Designing a minibinder against a DUF3052 family protein

An arginine on one of the target's strands marks this site, with other basic residues nearby and a helix that presents aromatic side chains alongside. The target is a DUF3052 family protein from an Acidimicrobiia bacterium, possibly a single domain of it, and the binder is a helical miniprotein of 67 residues. All structures here are computed, and every gain, loss or tie is an estimate rather than a measurement.

Target sequence: MVGYSPRPVPCQEPTRNRIGSRSGWRSIGRAYRAAWAPFDGYGDSMDLTRRLGIRPGGRFAFSDPPVRFRDDLGPLPESAVELSLGDDDLSCIVLFVKTRSDLSTALGPAVRVLAADGALWIAWPKQLSGYATDVSAEVVQAAGLKHGLLDTRRLSLNDGWTATRFIVRLDDREAWSKRSFDE

Starting binder sequence: MSLRDLMLIVIRYLDPGEAIKVLDAIERGDYREAYRLVAEYKRNDPENARYYNKVLAAAQEFIERQQ

Computed backbone of the complex, before any changes:
Amino acid sequence: MVGYSPRPVPCQEPTRNRIGSRSGWRSIGRAYRAAWAPFDGYGDSMDLTRRLGIRPGGRFAFSDPPVRFRDDLGPLPESAVELSLGDDDLSCIVLFVKTRSDLSTALGPAVRVLAADGALWIAWPKQLSGYATDVSAEVVQAAGLKHGLLDTRRLSLNDGWTATRFIVRLDDREAWSKRSFDE
Amino acid sequence: MSLRDLMLIVIRYLDPGEAIKVLDAIERGDYREAYRLVAEYKRNDPENARYYNKVLAAAQEFIERQQ
């Protein structure tokens, strides 16, 4: 998950020589902490909300979730709000797809509303789920990369579904935040 | 491998809550603590061992450079 800093030195005004001594790694750490500080504890919550990165105050959406998926999430973090792909600047999106056609249709719209520091999960049925699917990990990876995202890790959401997490490459995040859309 | 590369590997392969603690250790130069944390996460989540292993290998490089 190649990270991206929206500014060379987010903790300070744009500067010149002194910013150079504050290498890119320090700004990476600060930006990450700003986005994820409420999750700074590796707590007893191994629930899906923490694993998916649904953070306090977070704006998240699910596309076509299984009926019981929300039951499996557990309690939402403080002030987190479930929205839809009609909303923008989403920090966590989970796309549930059963076919390559579903994936092809759903992915573009989701990418357009993904926040620069957000996570996009593409979820598909496990082999033993009983669902017929032409989606695989390789198909999912290729689709995310084609849309300019970076694949990171996989997560078993439950007995029937697995998902791959995608993020915006760190070097792309400033441009991502300023994207102009023909909408 | 640069320190920036190590931090990007951490962000890529760890959950956000895990990554925050590991990045804090890295920022203060405590690569052994970063390694220890990730090893603990791996023990608690062996299904995802391949991702933790990538972070462990990267942290080990930095530990070895300190010697």
């Amino acid at each position: 998950m190649v990270g991206y800093s929206p500014r060379p030195v987010p903790c300070q005004e744009p500067t010149r020589n002194r910013i150079g001594s504050r290498s890119g790694w320090r700004s990476i750490g600060r930006a990450y902490r700003a986005a994820w500080a409420p999750f700074d504890g590796y707590g007893d919550s191994m629930d899906l909300t923490r694993r998916l990165g649904i953070r306090p105050g977070g704006r998240f959406a699910f596309s076509d979730p299984p009926v019981r998926f929300r039951d499996d999430l557990g309690p939402l973090p403080e002030s987190a709000v479930e929205l839809s792909l009609g909303d923008d600047d989403l920090s966590c999106i989970v796309l549930f797809v059963k076919t390559r056609s579903d994936l092809s249709t759903a992915l573009g719209p989701a990418v357009r509303v993904l926040a620069a520091d957000g996570a996009l999960w593409i979820a598909w049925p496990k082999q033993l789920s009983g669902y017929a699917t032409d989606v695989s990990a390789e198909v999912v990876q290729a689709a995310g990369l084609k849309h300019g995202l970076l694949d990171t890790r996989r997560l078993s959401l439950n007995d029937g579904w697995t998902a791959t997490r995608f993020i915006v490459r760190l070097d792309d995040r400033e441009a991502w935040s300023k994207r102009s859309f023909d909408e | 491998m640069s320190l920036r590369d190590l931090m990007l590997i951490v962000i890529r392969y760890l959950d956000p809550g895990e990554a925050i603690k590991v990045l804090d250790a890295i920022e203060r130069g405590d690569y052994r603590e970063a390694y220890r944390l990730v090893a603990e996460y791996k023990r608690n989540d062996p299904e995802n061992a391949r991702y933790y292993n990538k972070v462990l290998a990267a942290a080990q490089e930095f530990i070895e450079r300190q010697q």

That arginine is the target's Arg153, which in the starting model forms salt bridges with binder Asp15, Glu18 and Asp45. The binder's first two helices lie against target Trp25, Ile28, Tyr32 and Trp36. Each variant is made from the best design so far and compared with it, and all substitutions are in the binder.

The D15I/P16M variant is predicted to bind more weakly than the starting design. Binder Asp15, in the loop after the first helix, pairs with target Arg51 and Arg153, while binder Pro16 begins the second helix against target Trp36. The variant has no reliable modelled pose. Losing the charge or the proline's rigidity could each be responsible, and the start is retained.

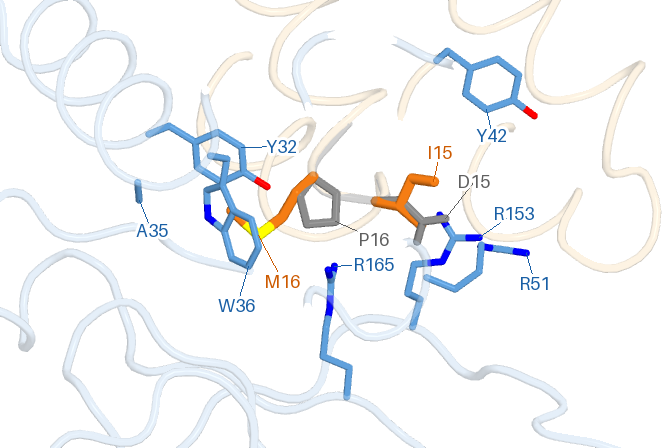
D15I/P16M laid onto the earlier pose near target Trp36, Arg51 and Arg153, with old side chains gray, new ones orange and target residues blue. Throughout, dashed lines are the polar contacts of just the one model drawn; the text follows the consensus of the predictions, so the two can differ.

I11L/Y51M leaves the binder's predicted hold about as it was. In the first helix, leucine rests on target Tyr32 just as isoleucine does. In the fourth, methionine lies against target Thr152 and Arg153 but loses the tyrosine's hydrogen bond to the backbone of target Arg154. Binder Asn48 picks up a bond to that backbone, perhaps compensating. Neither substitution is kept.

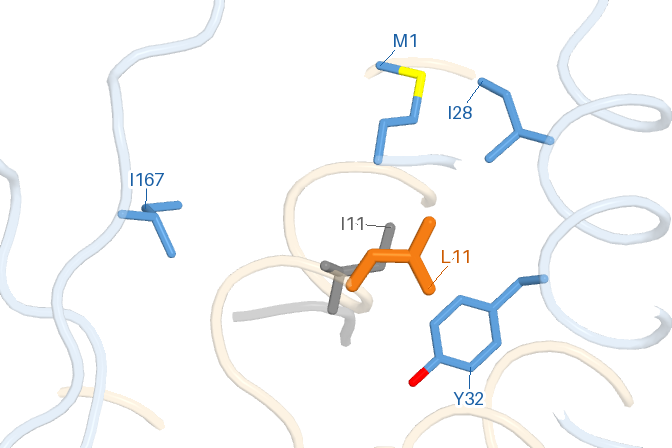
I11L with target Ile28, Tyr32 and Ile167.

After L8F/E47Y, the modelled interface is plausibly as stable as before. Binder Leu8, in the first helix, touches target Ile28 and Leu170, whereas phenylalanine reaches Leu150, Ile167 and Leu170. Binder Glu47, in a loop, only grazes the target, while tyrosine lies along target Arg154, Leu155 and Ser156 and hydrogen-bonds to Thr162. The added contacts bring no net gain, and the pair is set aside.

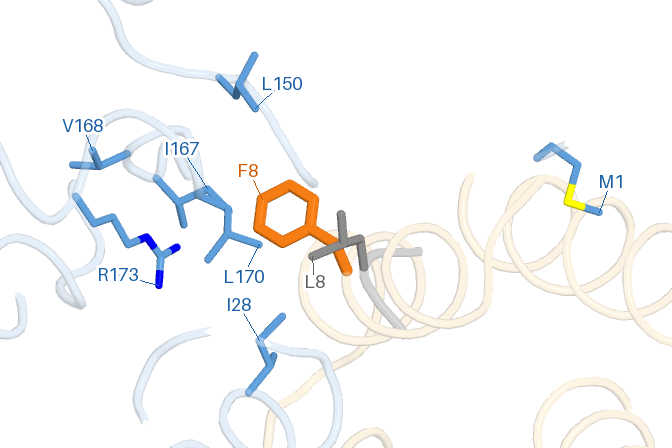
L8F among target Ile28, Leu150, Ile167 and Leu170.

For L14Q/E27Y, predicted affinity falls sharply. Binder Leu14, in the loop after the first helix, hydrogen-bonds through its backbone to target Arg165. Binder Glu27, in the second helix, leans on target Trp25 and pairs with Arg33. The variant cannot be placed with confidence, so the damage could come from the polar loop residue, the missing charge or both.

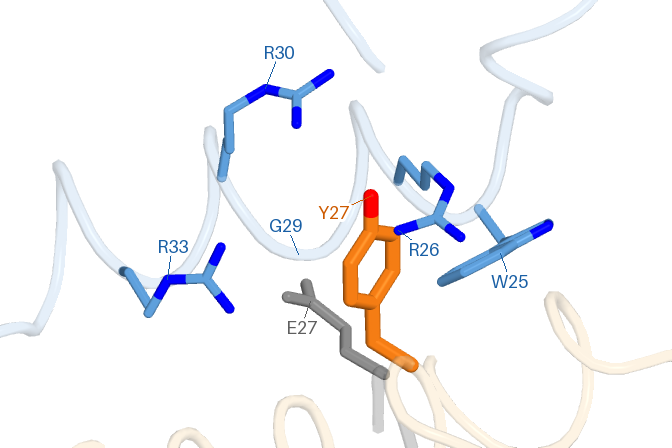
E27Y laid onto the earlier pose near target Trp25 and Arg33.

The computed verdict on I20W/N48Y is strongly destabilizing for binding. Binder Ile20 sits on the second helix against target Tyr32 and Trp36, and the loop residue Asn48 lightly brushes target Arg51, Arg153 and Arg154. No dependable pose emerges. Both replacements are much bulkier, so crowding is a reasonable guess at either position.

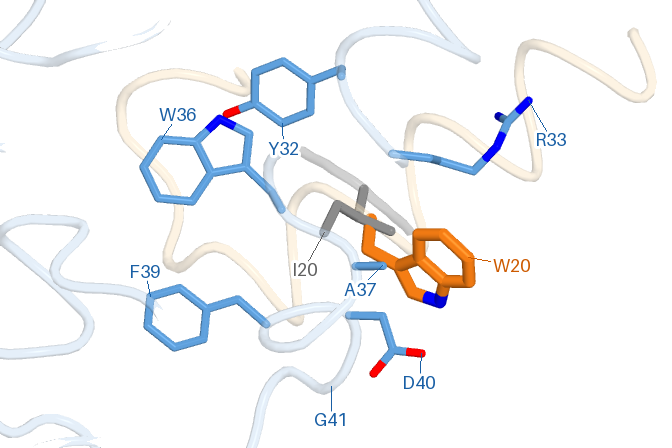
I20W laid onto the earlier pose beside target Tyr32, Arg33 and Trp36.

Predicted affinity for L14N goes down, and the model finds no convincing pose. Binder Leu14 meets target Arg165 through its backbone, which asparagine also has, so the contact alone does not explain the loss. The leucine side chain may instead help shape the loop that presents this backbone.

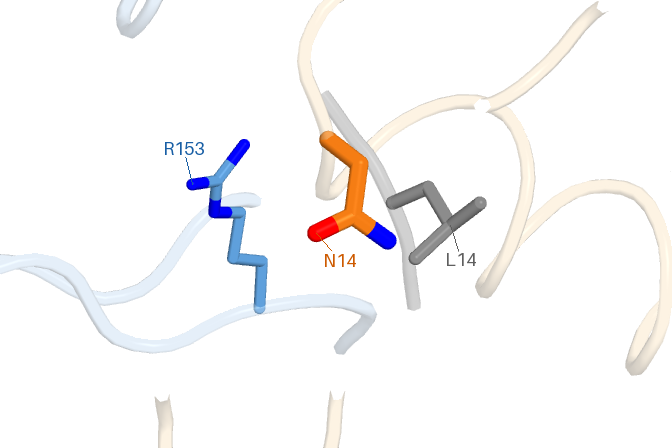
L14N near target Arg153.

P16I/D45G is expected to bind far more weakly than the best design so far, which is still the start. It replaces the proline against target Trp36 and removes a loop carboxylate that pairs with target Arg51 and Arg153. The resulting pose is uncertain. Both substitutions could also loosen the binder's backbone, and their effects cannot be separated.

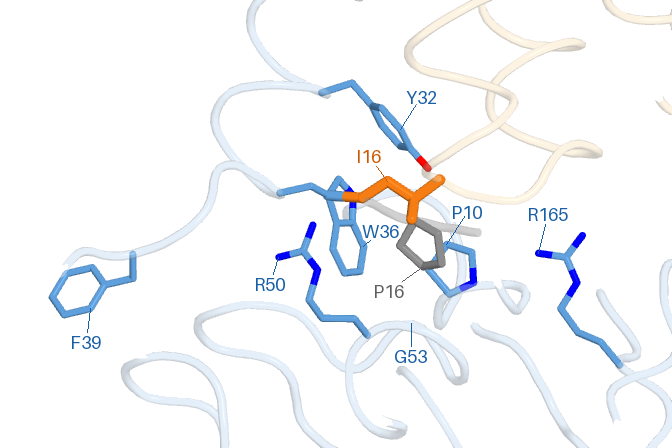
P16I near target Tyr32, Trp36 and Arg165.

L23M/Y51E tightens the binder's predicted hold. Methionine in the second helix keeps the leucine's contact with target Tyr32. Glu51 still lies against target Arg153, and binder Asn48 takes over the tyrosine's hydrogen bond to the Arg154 backbone. Binder Arg50 also no longer sits close to the like charge of target Arg154. An extra acid plausibly suits this basic strand, although the pair does not isolate it. This becomes the best design so far.

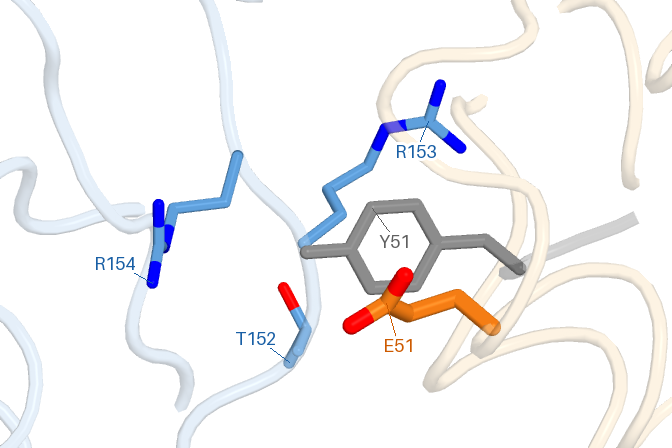
Y51E beside target Thr152, Arg153 and Arg154.

With G17D, the computed interface is about as stable as before. Binder Gly17, early in the second helix, has no lasting contact, while aspartate forms a salt bridge with the target's Arg50. Such a pair may gain little over the two charges' interactions with water, and glycine stays.

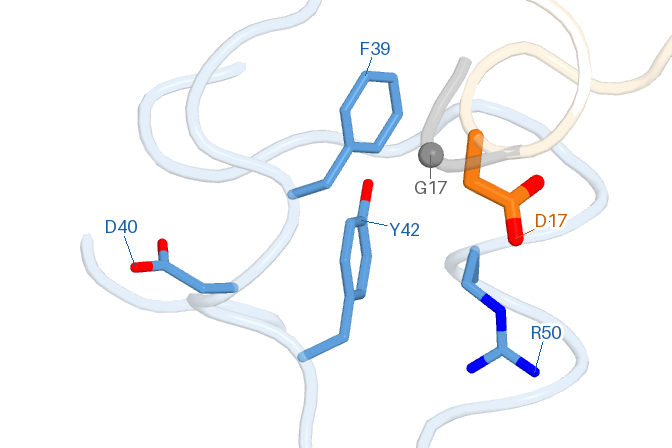
G17D near target Phe39, Tyr42 and Arg50.

For R4E/R12A, predicted affinity rises. Both positions are in the first helix. Binder Arg4 touches target Ile28 and pairs with Asp171, whereas glutamate pairs with target Arg18 and lies against Gly24, Trp25 and Ile28. Alanine gives up Arg12's packing on target Leu150 and Thr152 and its bonds to Asp151, but keeps the backbone hydrogen bond to Arg165. Binder Arg50 now pairs with target Asp151, and binder Asp15 pairs with Arg153. Shedding positive charge may help against so many arginines. Both substitutions are carried forward.

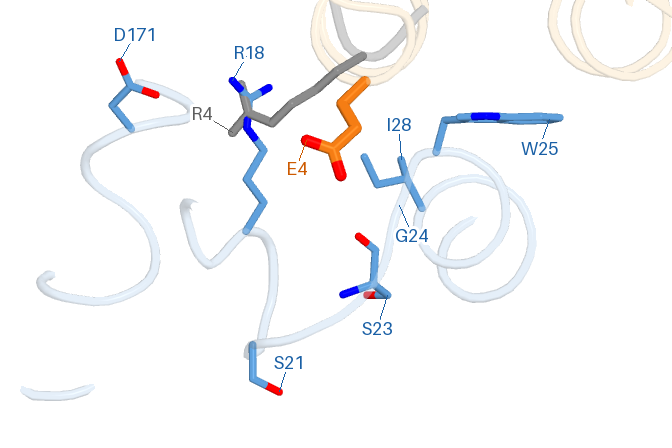
R4E with target Arg18, Gly24, Trp25, Ile28 and Asp171.

D45N/R50K is judged roughly neutral for binding in the model. Asparagine loses the loop aspartate's salt bridges to target Arg51 and Arg153, and lysine in the fourth helix fails to keep the arginine's bridge to target Asp151. These pairs appear dispensable here, but nothing is gained and the variant is not adopted.

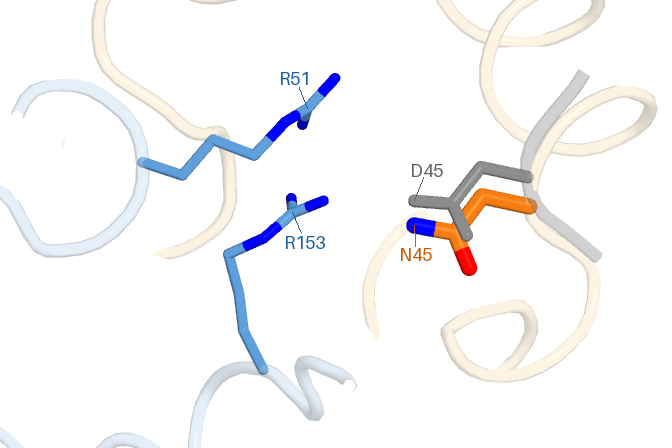
D45N near target Arg51 and Arg153.

Predicted affinity for E4M/L14E drops steeply. Methionine removes the charge that pairs with target Arg18, and glutamate replaces a leucine that in this design only skims target Arg153 and Arg165. No trustworthy pose results. Given the loss with L14N alone, position 14 is the likelier cause, despite the positive charges nearby.

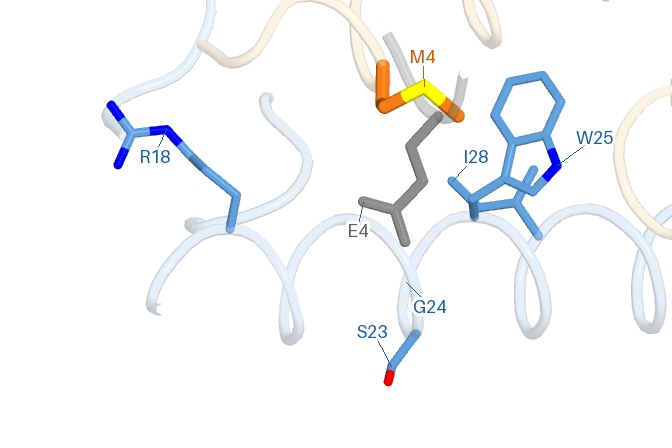
E4M near target Arg18, Trp25 and Ile28.

The E4R variant and the best design so far are predicted to bind about equally. The restored arginine touches only target Ile28, giving up glutamate's contacts with Arg18, Gly24 and Trp25. Since this reversal costs nothing evident, the earlier gain from R4E/R12A probably owes more to Ala12. Glu4 remains.

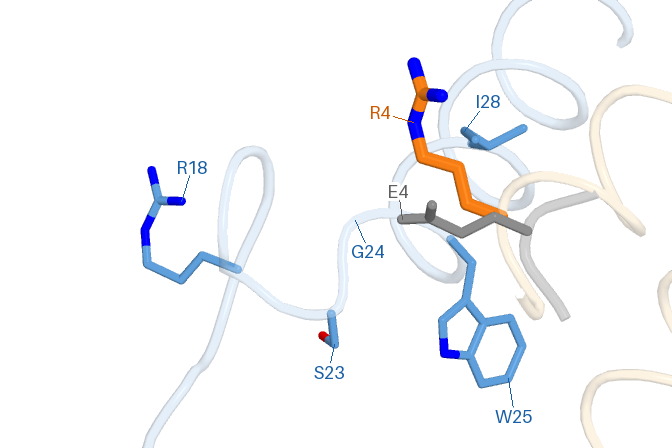
E4R near target Arg18, Gly24, Trp25 and Ile28.

Y13K loosens the predicted hold. Binder Tyr13, at the end of the first helix, rests on target Thr152 and hydrogen-bonds through its backbone to Arg153. Lysine keeps only the backbone bond, and the salt bridges from binder Asp15 to target Arg153 and from binder Arg50 to target Asp151 also disappear. The ring may steady this region, and a positive charge is probably unwelcome here. Tyrosine stays.

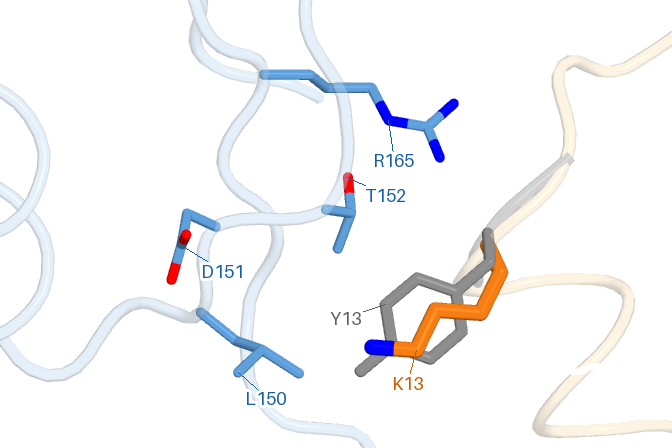
Y13K near target Asp151, Thr152 and Arg165.

After M23L, the modelled interface is plausibly more stable. Both side chains lie on target Tyr32, and binder Asp15 actually loses its bridge to target Arg153, so the contacts do not account for the gain. The less flexible leucine may simply fit better. The reversal is kept, and it suggests that Y51E supplied the benefit of L23M/Y51E.

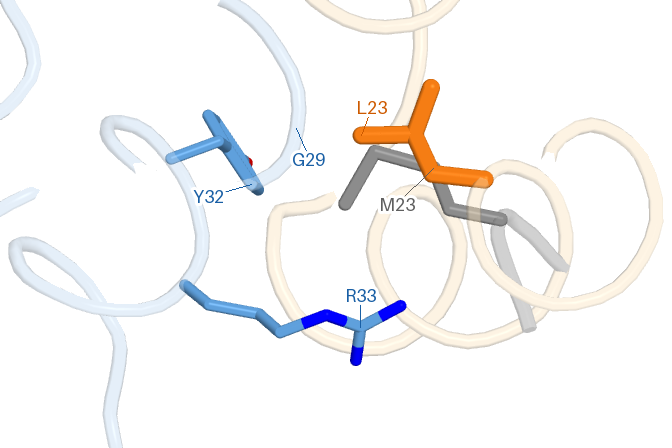
M23L beside target Gly29, Tyr32 and Arg33.

For L14M/R50K, predicted affinity falls a long way. Binder Leu14 makes its backbone bond to target Arg165 and binder Arg50 pairs with target Asp151, but the variant has no credible pose. R50K was tolerated alongside D45N, so suspicion falls on Met14. If that is the cause, the loop needs leucine's branched shape as well as its hydrophobicity.

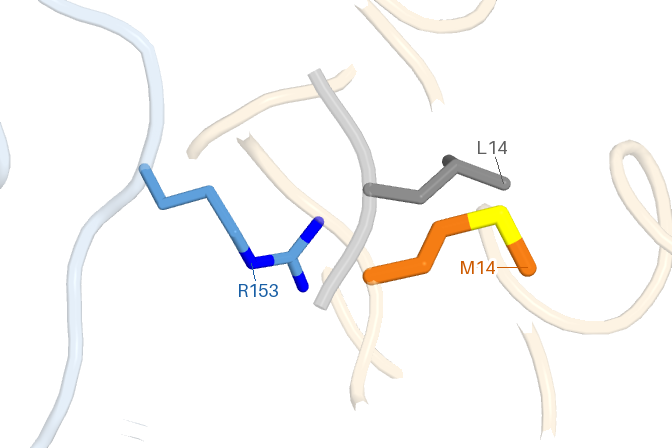
L14M laid onto the earlier pose near target Arg153.

Y13Q/Y52D is computed to be severely destabilizing for binding. It removes the ring on target Thr152 together with binder Tyr52, which hydrogen-bonds to target Arg153 from the fourth helix. The complex cannot be modelled reliably. The result agrees with Y13K in suggesting that the ring at 13 matters, although the loss of Tyr52 may contribute too.

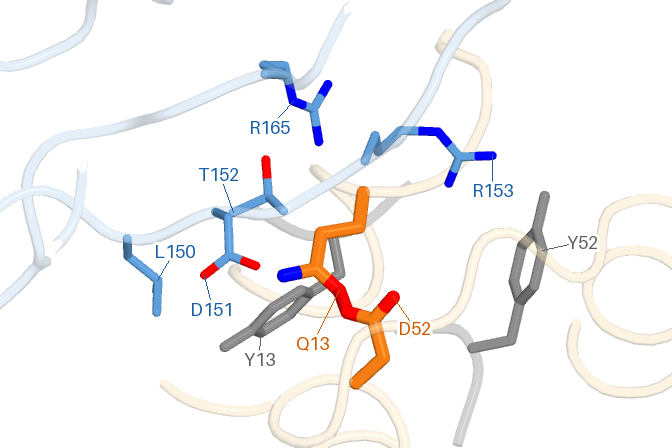
Y13Q/Y52D laid onto the earlier pose near target Thr152, Arg153 and Arg165.

Predicted affinity for L3Y/L8F goes up. Near the start of the first helix, tyrosine gives up Leu3's contact with target Trp25 and finds no stable replacement. Binder Leu8 here touches only target Ile28, whereas phenylalanine settles against Leu150, Ile167, Arg169 and Leu170. Binder Ile11 gains contact with target Ile28 as binder Glu4 loses its packing. Fuller coverage of the hydrophobic patch is an appealing explanation, but L8F was neutral with E47Y and is never tested alone. Both substitutions are kept.

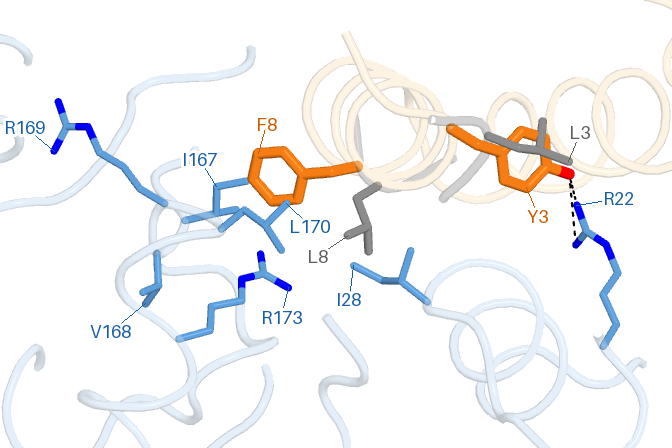
L3Y/L8F with target Ile28, Ile167, Arg169 and Leu170.

This is the best design overall, differing from the start by L3Y/R4E/L8F/R12A/Y51E. It is predicted to bind far better than the start, with a confidently modelled interface.

Final binder sequence: MSYEDLMFIVIAYLDPGEAIKVLDAIERGDYREAYRLVAEYKRNDPENAREYNKVLAAAQEFIERQQ

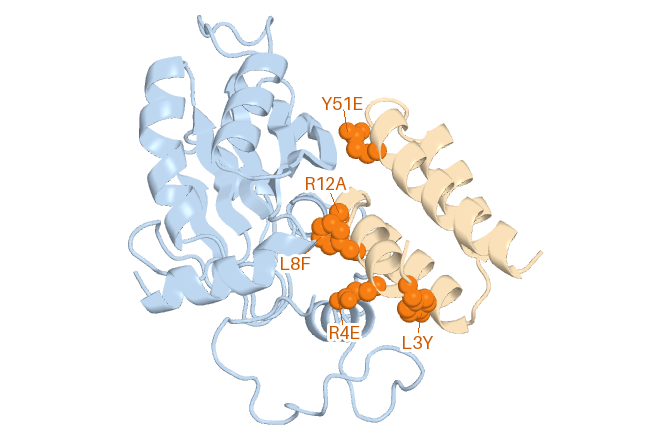
The final complex, with the target pale blue, the binder pale orange and the side chains that differ from the start as orange spheres.

The predictions favor a binder that presents the backbone of residues 12 to 14 to target Thr152, Arg153 and Arg165, with a small alanine at 12, tyrosine at 13 and leucine at 14. They also favor hydrophobic coverage beside it, with binder Phe8 on the patch around target Leu150, Ile167 and Leu170, and binder Ile11, Pro16, Ala19 and Ile20 along target Tyr32 and Trp36. Leucine is preferred to methionine at binder position 23. Around target Arg153 and Arg154, the favored surface is acidic and polar, made of binder Asp15, Glu18, Asp45, Glu47, Asn48, Glu51 and Tyr52. Individual salt bridges count for less than this suggests, since those from binder positions 4, 17, 45 and 50 come and go with little predicted effect.

The clearest things to avoid are replacing binder Leu14 and putting lysine at 13. Replacing Asp15, Pro16, Glu27 or Tyr52, or adding bulk at 20 and 48, also looks risky in the predictions, although that evidence comes only from paired substitutions.